# Designing a nanobody against a YgiT-type zinc finger protein

The target is a YgiT-type zinc finger protein from Paenibacillus, possibly a single domain of it.

Target sequence: MSYSVATIGKDSEGLMRKSRAKCECGSSAELQYKAKLGRFGIHKVTVFNVPVYSCNGCGNSFMNGSDAKKFAKRIEDAVKSNLIEINFD

Starting nanobody, numbered sequentially: QVQLVESGGGLVQSGDSLRLSCTASGRTSGLHAMGWYRQAPGKRRELVADIRINGIAEYADSVKGRFTISRDNTKDTVYLQMNSLKPEDTAVYYCNAPAPYGASEYWGKGTQVTVSS

Computed backbone of the complex, before any changes:
């Protein structure tokens, strides 16, 4: 079994995600893949394996722009299909 | 963009009441929900209550009937009225606000609530 590991950790535009990002608080945020609660209107959807930057300083979390757009679309599609649990990919 | 500041924590006795407040500042127009989580020593952070901009609130089972969350949209402030406090409610209470869809989450620094017997 052979895979190219170059596709692991890529965003929807094919770019490698950096392992760290700068938070607006000034501290470093670390890339983690974790479950997050997606929200759309009254609906909540658990999304697994979400690439999230978690700040070591203030505790806030954020996603890069392309991942955030995909997250929003995945949640909207899940709500339309009456799904309450999905994978990010 | 968004900063959350909690206030109202303190040391109280079992059976007492306490009111927490959290004010959001910055780019708050996209905040459709705000709420409270708590974390006791050695435990995971858990949801206590949240409230949507339309006023619909949810509560953890352990606080139903004792805690009330409310929201003043004109001040971007949420309140947690905590009645009939128990030692088990001792924790750091954190204000939380998810951005639209929940892609970003904002957290306050927390306020300590300690309930003695």
């Amino acid at each position: 079994m052979s895979y190219s590991v170059a596709t692991i950790g890529k965003d929807s535009e094919g770019l490698m995600r950096k392992s760290r990002a700068k938070c607006e608080c000034g501290s470093s945020a670390e890339l983690q893949y974790k479950a997050k609660l997606g929200r759309f209107g009254i609906h909540k959807v658990t999304v697994f394996n979400v690439p999230v930057y978690s700040c070591n300083g203030c505790g806030n979390s954020f996603m890069n722009g392309s991942d955030a757009k995909k997250f929003a679309k995945r949640i909207e599609d899940a709500v339309k299909s009456n799904l309450i649990e999905i994978n990010f990919d | 963009q968004v900063q959350l500041v909690e206030s109202g924590g303190g040391l109280v006795q079992s059976g007492d009441s306490l009111r927490l407040s959290c004010t959001a500042s910055g780019r708050t127009s996209g905040l459709h929900a705000m709420g409270w989580y708590r974390q006791a020593p050695g435990k995971r952070r858990e949801l206590v209550a949240d409230i949507r901009i339309n006023g619909i609130a949810e509560y953890a089972d352990s606080v139903k009937g004792r805690f009330t969350i409310s929201r003043d949209n004109t001040k971007d402030t949420v309140y947690l009225q905590m009645n009939s406090l128990k030692p088990e409610d001792t924790a750091v209470y954190y204000c939380n606000a998810p951005a639209p869809y929940g892609a970003s989450e904002y957290w306050g620094k927390g306020t300590q609530v300690t309930v003695s017997s």

All structures and effects on binding described here are computational predictions, not measurements.

## Round 1: Tyr101→Lys

Problem: What does Tyr101→Lys do in the nanobody's CDR3 loop?

Solution: It is predicted to be strongly deleterious, and the starting design remains the running best. Tyr101 nestles against the target's Phe40 and helical residues Phe71, Ala72, Ile75 and Glu76. It also hydrogen-bonds to Glu76 and, backbone to backbone, to Arg39. The lysine variant cannot be placed reliably, probably because a flexible, charged chain substitutes poorly for a ring in this largely hydrophobic patch.

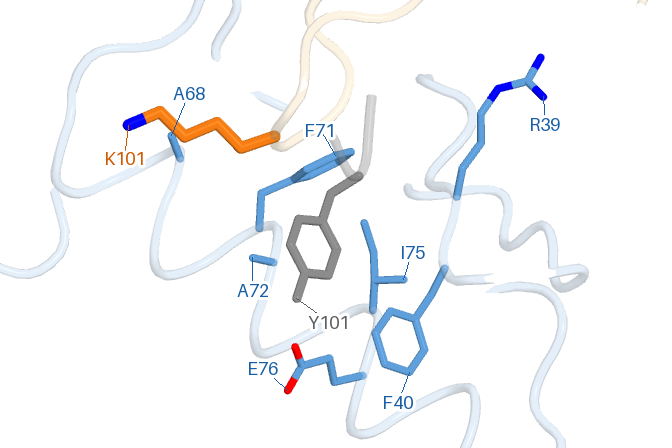
Tyr101→Lys on the earlier pose near Phe40, Phe71 and Glu76, with the old side chain gray, the new one orange and target residues blue. Each close-up shows one of several predicted models, with close polar atoms joined by dashes; the text goes by what most predictions agree on, which may be fewer bonds.

## Round 2: Arg52→Asn + Glu58→Asp

Problem: How does the CDR2 pair Arg52→Asn + Glu58→Asp fare?

Solution: Predicted affinity increases greatly, making this the running best. Asn52 only grazes the target's Ile42, where arginine rested, while Asp58 preserves the salt bridge to target Lys44. The binder's His32 gains contact with Arg39 and a hydrogen bond to the Gly41 backbone, and its Leu47 meets Lys44. Some contacts fade, including Tyr101's with target Ile75.

Shorter side chains and one less positive charge may help the binder settle against this basic surface, though neither replacement can be credited separately.

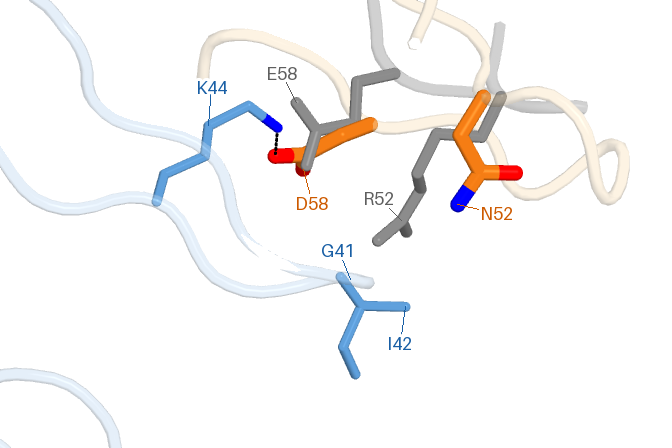
Arg52→Asn + Glu58→Asp beside target Gly41, Ile42 and Lys44.

## Round 3: Ser104→Thr

Problem: What comes of adding a methyl group in CDR3 with Ser104→Thr?

Solution: The replacement is predicted to be beneficial and joins the running best. Both serine and threonine merely brush the target's Ser61 and Phe62, so local contacts do not explain the gain. Farther away, the binder's Ile56 now leans on target Ile42. Branched threonine favors an extended backbone and might steady CDR3 alongside the target strand.

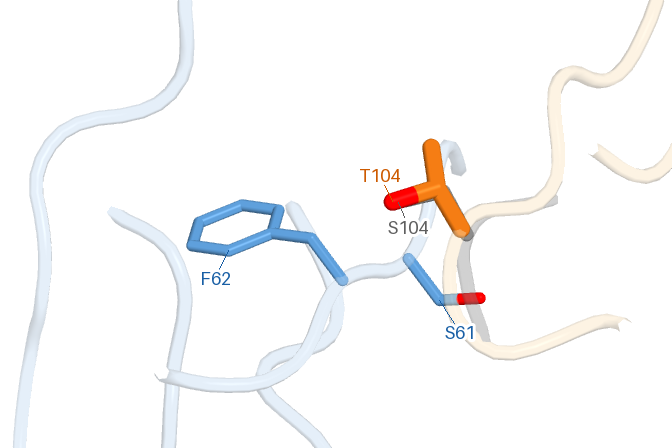
Ser104→Thr near target Ser61 and Phe62.

## Round 4: His32→Tyr + Pro98→Gln

Problem: What happens with His32→Tyr in CDR1 and Pro98→Gln in CDR3?

Solution: The variant ranks far worse than the running best and is dropped. His32 lay against the target's Arg39 and Gly41, hydrogen-bonding to the latter's backbone, and Pro98 also rested on Arg39. Both new residues make only glancing contact. The binder's Ala33 picks up Arg39, but its Leu47 loses Lys44 and its Ala103 loses Met63. Either replacement could be responsible.

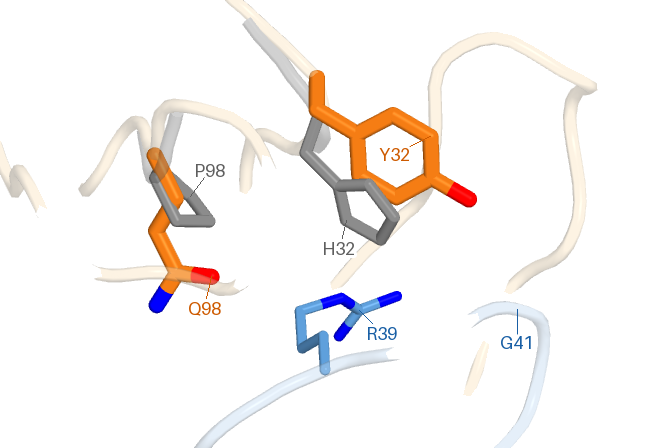
His32→Tyr + Pro98→Gln around target Arg39 and Gly41.

## Round 5: Pro98→Val

Problem: How does Pro98→Val behave on its own?

Solution: It is expected to reduce affinity, so proline stays. Valine still sits against the target's Arg39, but the binder's Ala103 loses Met63 while its Tyr101 gains Phe71. These shifts suggest that proline's rigid ring helps shape CDR3, a job that hydrophobic contact alone cannot do.

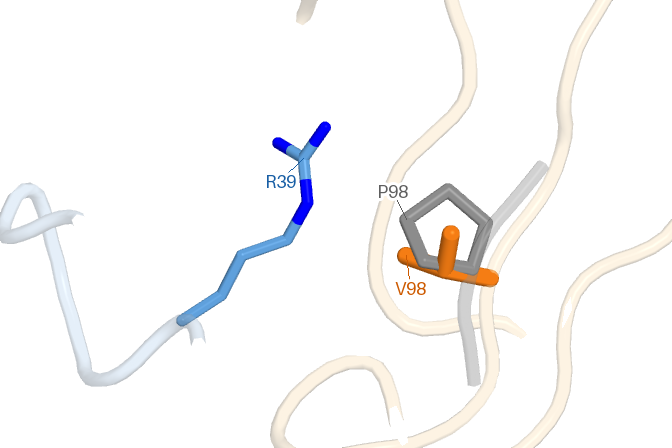
Pro98→Val next to target Arg39.

## Round 6: Ile56→Val + Pro98→Trp

Problem: What is the effect of Ile56→Val in CDR2 together with Pro98→Trp?

Solution: The pair is predicted to impair binding severely and is not kept. The shorter Val56 scarcely reaches the target's Ile42. Trp98 maintains contact with Arg39, but the binder's His32 loses both Arg39 and Gly41. The bulky ring may crowd CDR1 while giving up proline's rigidity, although the valine could also contribute.

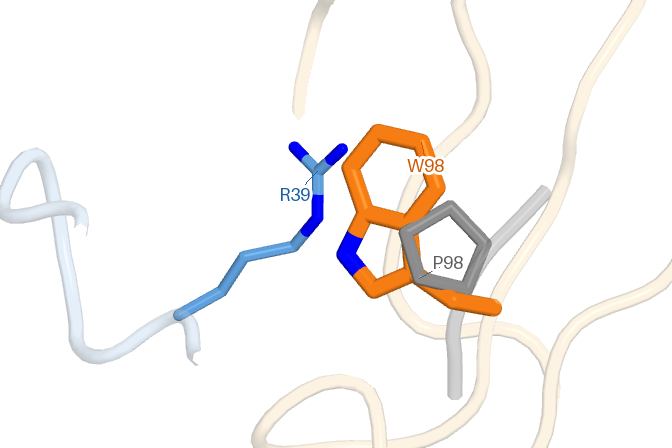
Pro98→Trp next to target Arg39.

## Round 7: Asp50→Asn

Problem: What follows from neutralizing a CDR2 charge with Asp50→Asn?

Solution: Predicted affinity decreases sharply, and Asp50 is retained. Aspartate forms salt bridges with both Arg39 and Lys44 of the target. Asparagine forms neither and only skims Arg39, while the binder's His32 slips off Gly41. Because the two side chains are nearly the same size, the negative charge is very likely what matters.

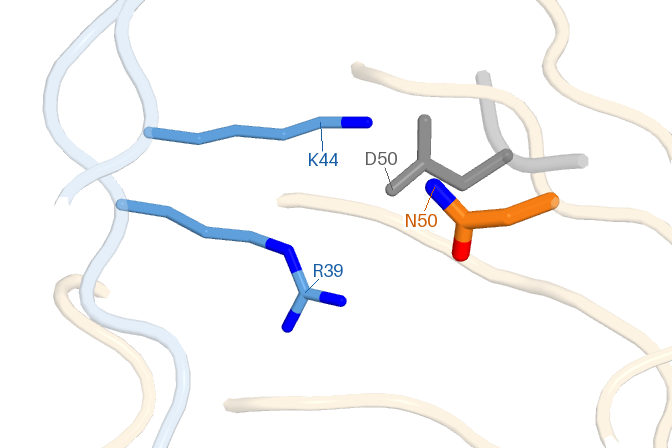
Asp50→Asn with target Arg39 and Lys44.

## Round 8: Asn96→Gly + Pro98→Ile

Problem: How does CDR3 respond to Asn96→Gly + Pro98→Ile?

Solution: This combination ranks much worse, leaving the running best unchanged. Asn96 lightly touched the target's Arg39, whereas glycine makes no lasting contact. Ile98 still meets Arg39 and the binder's Glu105 gains a hydrogen bond to Ser61, but its His32 loses Gly41 and its Ala103 loses Met63. Adding glycine and removing proline could both loosen the loop.

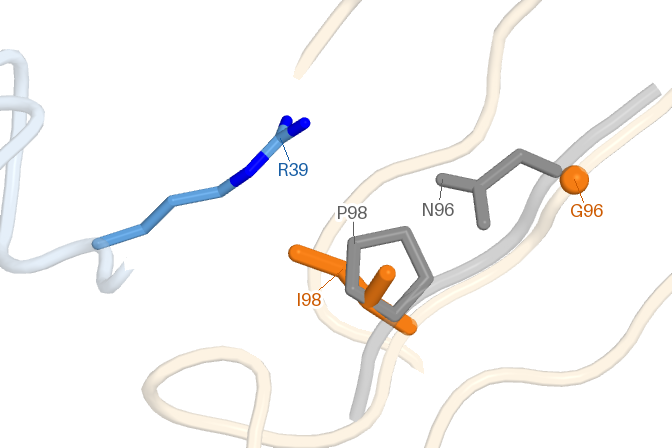
Asn96→Gly + Pro98→Ile near target Arg39.

## Round 9: Ala33→Asn

Problem: What does the larger, polar side chain of Ala33→Asn do in CDR1?

Solution: It is predicted to be deleterious, so alanine remains. Neither residue has much contact with the target's Arg39. The visible change is next door, where the binder's His32 loses its hold on Arg39 and Gly41, including the hydrogen bond. A small residue at 33 may let CDR1 lie close to the target.

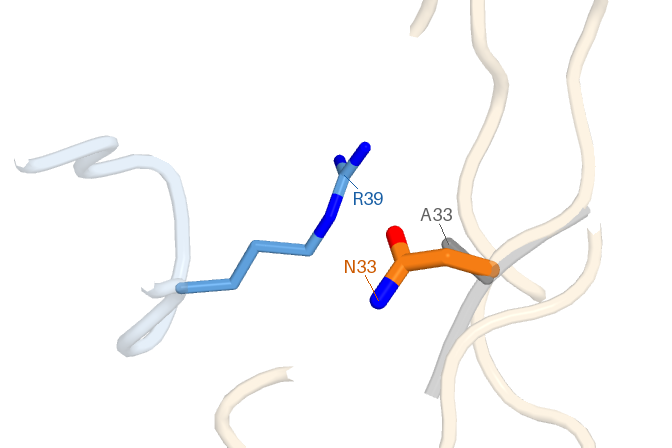
Ala33→Asn near target Arg39.

## Round 10: Tyr106→Ser

Problem: How does Tyr106→Ser play out at the end of CDR3?

Solution: It is expected to reduce affinity greatly and is discarded. Tyr106 lies against Asn60 in a target strand, and with serine no dependable binding arrangement emerges. Serine retains a hydroxyl, but presumably cannot supply the reach or broad surface of the ring.

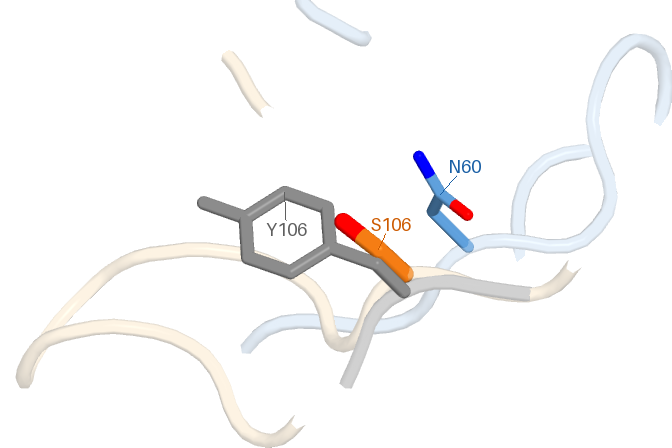
Tyr106→Ser on the earlier pose, beside target Asn60.

## Round 11: Tyr106→Thr

Problem: And what about Tyr106→Thr at the same position?

Solution: This too ranks far worse than the running best, which keeps its tyrosine. The binder's placement is again uncertain, so threonine's contacts cannot be read. Together, the two variants suggest that the ring matters, whether by covering target Asn60 or by supporting CDR3 itself.

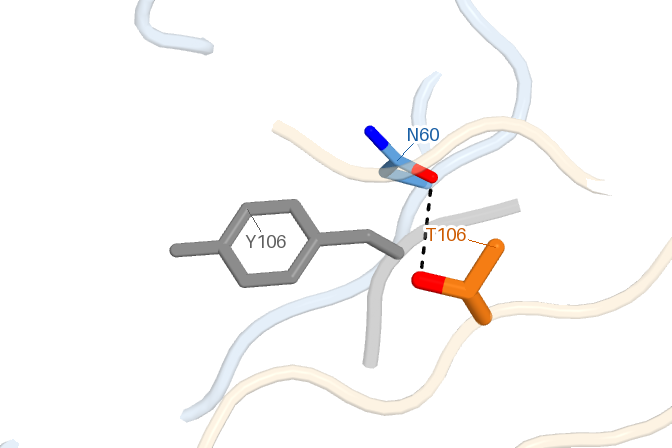
Tyr106→Thr beside target Asn60.

## Round 12: Asp58→Leu + Ala103→Arg

Problem: What results from Asp58→Leu in CDR2 plus Ala103→Arg in CDR3?

Solution: The pair is predicted to impair binding and is set aside. The binder adopts a different pose, with Leu58 against the target's Phe40 and no salt bridge from that position to Lys44. Ala103 was tucked against Met63, Ala68 and Phe71, whereas Arg103 only grazes Gly59. Removing an acid and putting a charge into a hydrophobic patch could each favor the move.

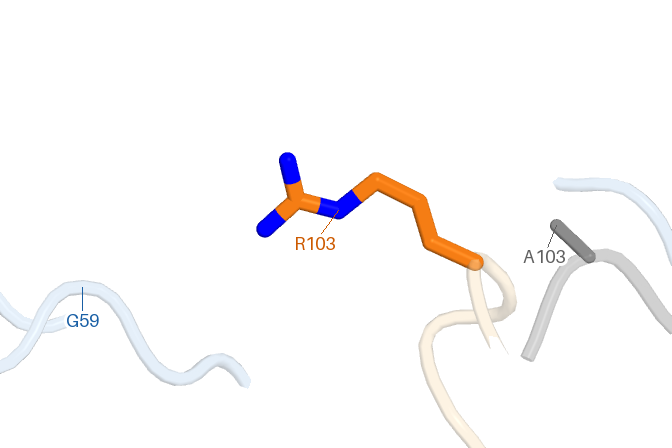
Ala103→Arg near target Gly59, with the old binder laid onto the new pose.

## Round 13: Tyr101→Met + Gly102→Leu

Problem: How do the neighboring replacements Tyr101→Met + Gly102→Leu perform?

Solution: Predicted affinity decreases steeply, and neither is carried forward. In the running best, Tyr101 engages the target's Arg39, Phe40, Ala72 and Glu76, while the Gly102 backbone hydrogen-bonds to Lys36. The variant has no trustworthy pose. Methionine lacks tyrosine's ring and hydroxyl, and leucine may not tolerate glycine's backbone shape, but their effects cannot be separated.

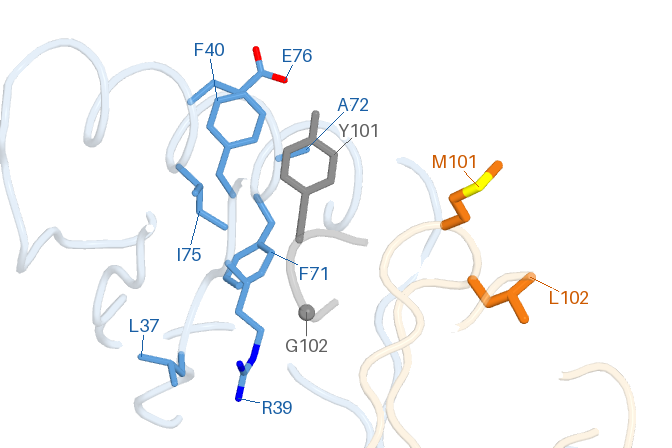
Tyr101→Met + Gly102→Leu on the earlier pose, near target Leu37, Arg39, Phe40 and Glu76.

## Round 14: Asn96→Ser

Problem: What does Asn96→Ser do alone at the base of CDR3?

Solution: It is predicted to be highly deleterious, so Asn96 stays. Asparagine's faint contact with the target's Arg39 disappears, which hardly explains so large an effect. Since the variant containing Gly96 also fared badly, asparagine may help organize the loop from within.

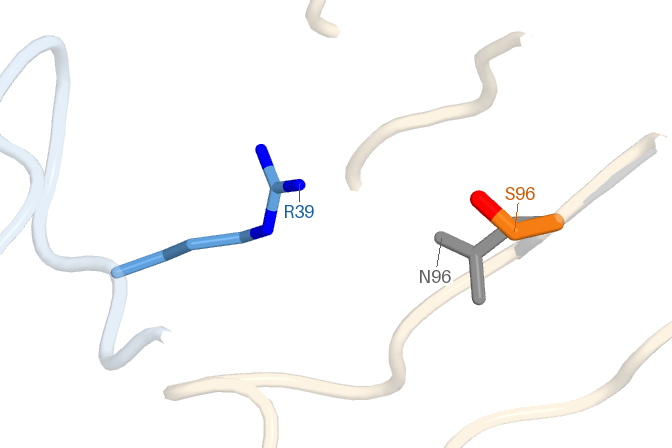
Asn96→Ser near target Arg39.

## Round 15: His32→Asp + Ala103→Ile

Problem: Where does His32→Asp + Ala103→Ile stand against the running best?

Solution: The combination is predicted to be about neutral and is not adopted. Ile103 occupies alanine's place against the target's Met63, Ala68 and Phe71. Asp32 gives up histidine's contacts with Arg39 and Gly41, and the binder's Ile56 leaves Ile42.

A gain from isoleucine might offset these losses, or both replacements may matter little. That cautions against blaming earlier setbacks solely on lost His32 contacts.

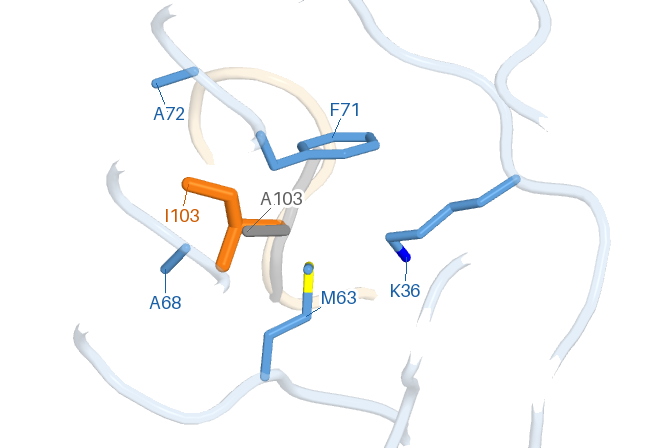
Ala103→Ile among target Met63, Ala68 and Phe71.

## Round 16: Asn52→Gly + Glu105→Asp

Problem: What is the outcome of Asn52→Gly in CDR2 with Glu105→Asp in CDR3?

Solution: The variant ranks far worse and is rejected. Asp105 keeps glutamate's salt bridge to the target's Lys36 and its backbone hydrogen bond with Ser61. Gly52 loses asparagine's light touch on Ile42, and the binder's His32 parts from Arg39 and Gly41. A looser CDR2 or a shorter reach to Lys36 might be responsible, but the contacts do not settle it.

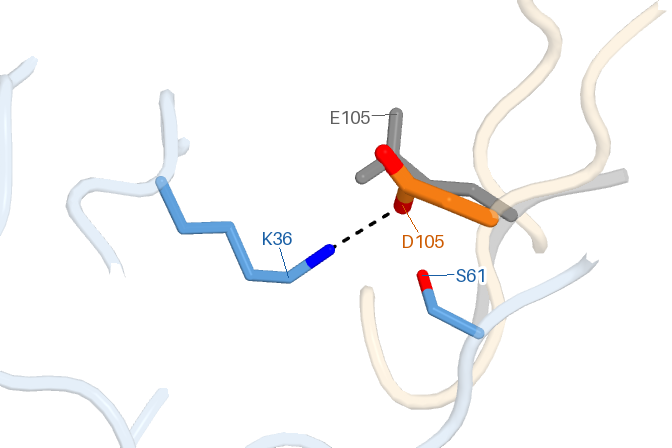
Glu105→Asp with target Lys36 and Ser61.

## What the predictions favor

The best design overall carries Arg52→Asn + Glu58→Asp + Ser104→Thr. It ranks far better than the start, and its interface is modelled with confidence.

Final sequence: QVQLVESGGGLVQSGDSLRLSCTASGRTSGLHAMGWYRQAPGKRRELVADININGIADYADSVKGRFTISRDNTKDTVYLQMNSLKPEDTAVYYCNAPAPYGATEYWGKGTQVTVSS

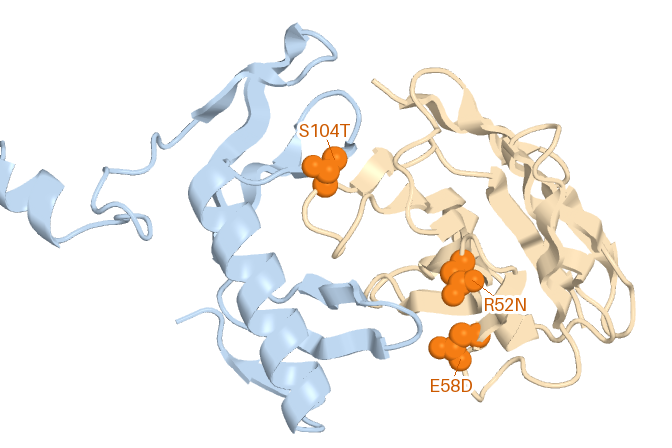
The final complex, with the target pale blue, the binder pale orange and side chains that differ from the start as orange spheres.

The predictions favor acids facing the target's basic residues: binder Asp50 between Arg39 and Lys44, Asp58 at Lys44, and Glu105 at Lys36. The evidence is clearest for Asp50. They also favor tyrosine at binder position 101, against target Phe40, Ala72 and Glu76, and at 106, against Asn60. Position 103 appears to suit a nonpolar side chain facing Met63, Ala68 and Phe71.

Backbone hydrogen bonds from binder residues 101, 102, 105 and 107 tie CDR3 and the adjoining framework to the target's strands. Around these anchors, the preferred residues are Ala33, Asn96, Pro98 and Thr104, probably because they support loop shape.

The changes to avoid are neutralizing Asp50, trading either tyrosine for a small or charged residue, and replacing Pro98 or Asn96. Even a residue with little target contact can have a large predicted effect on binding.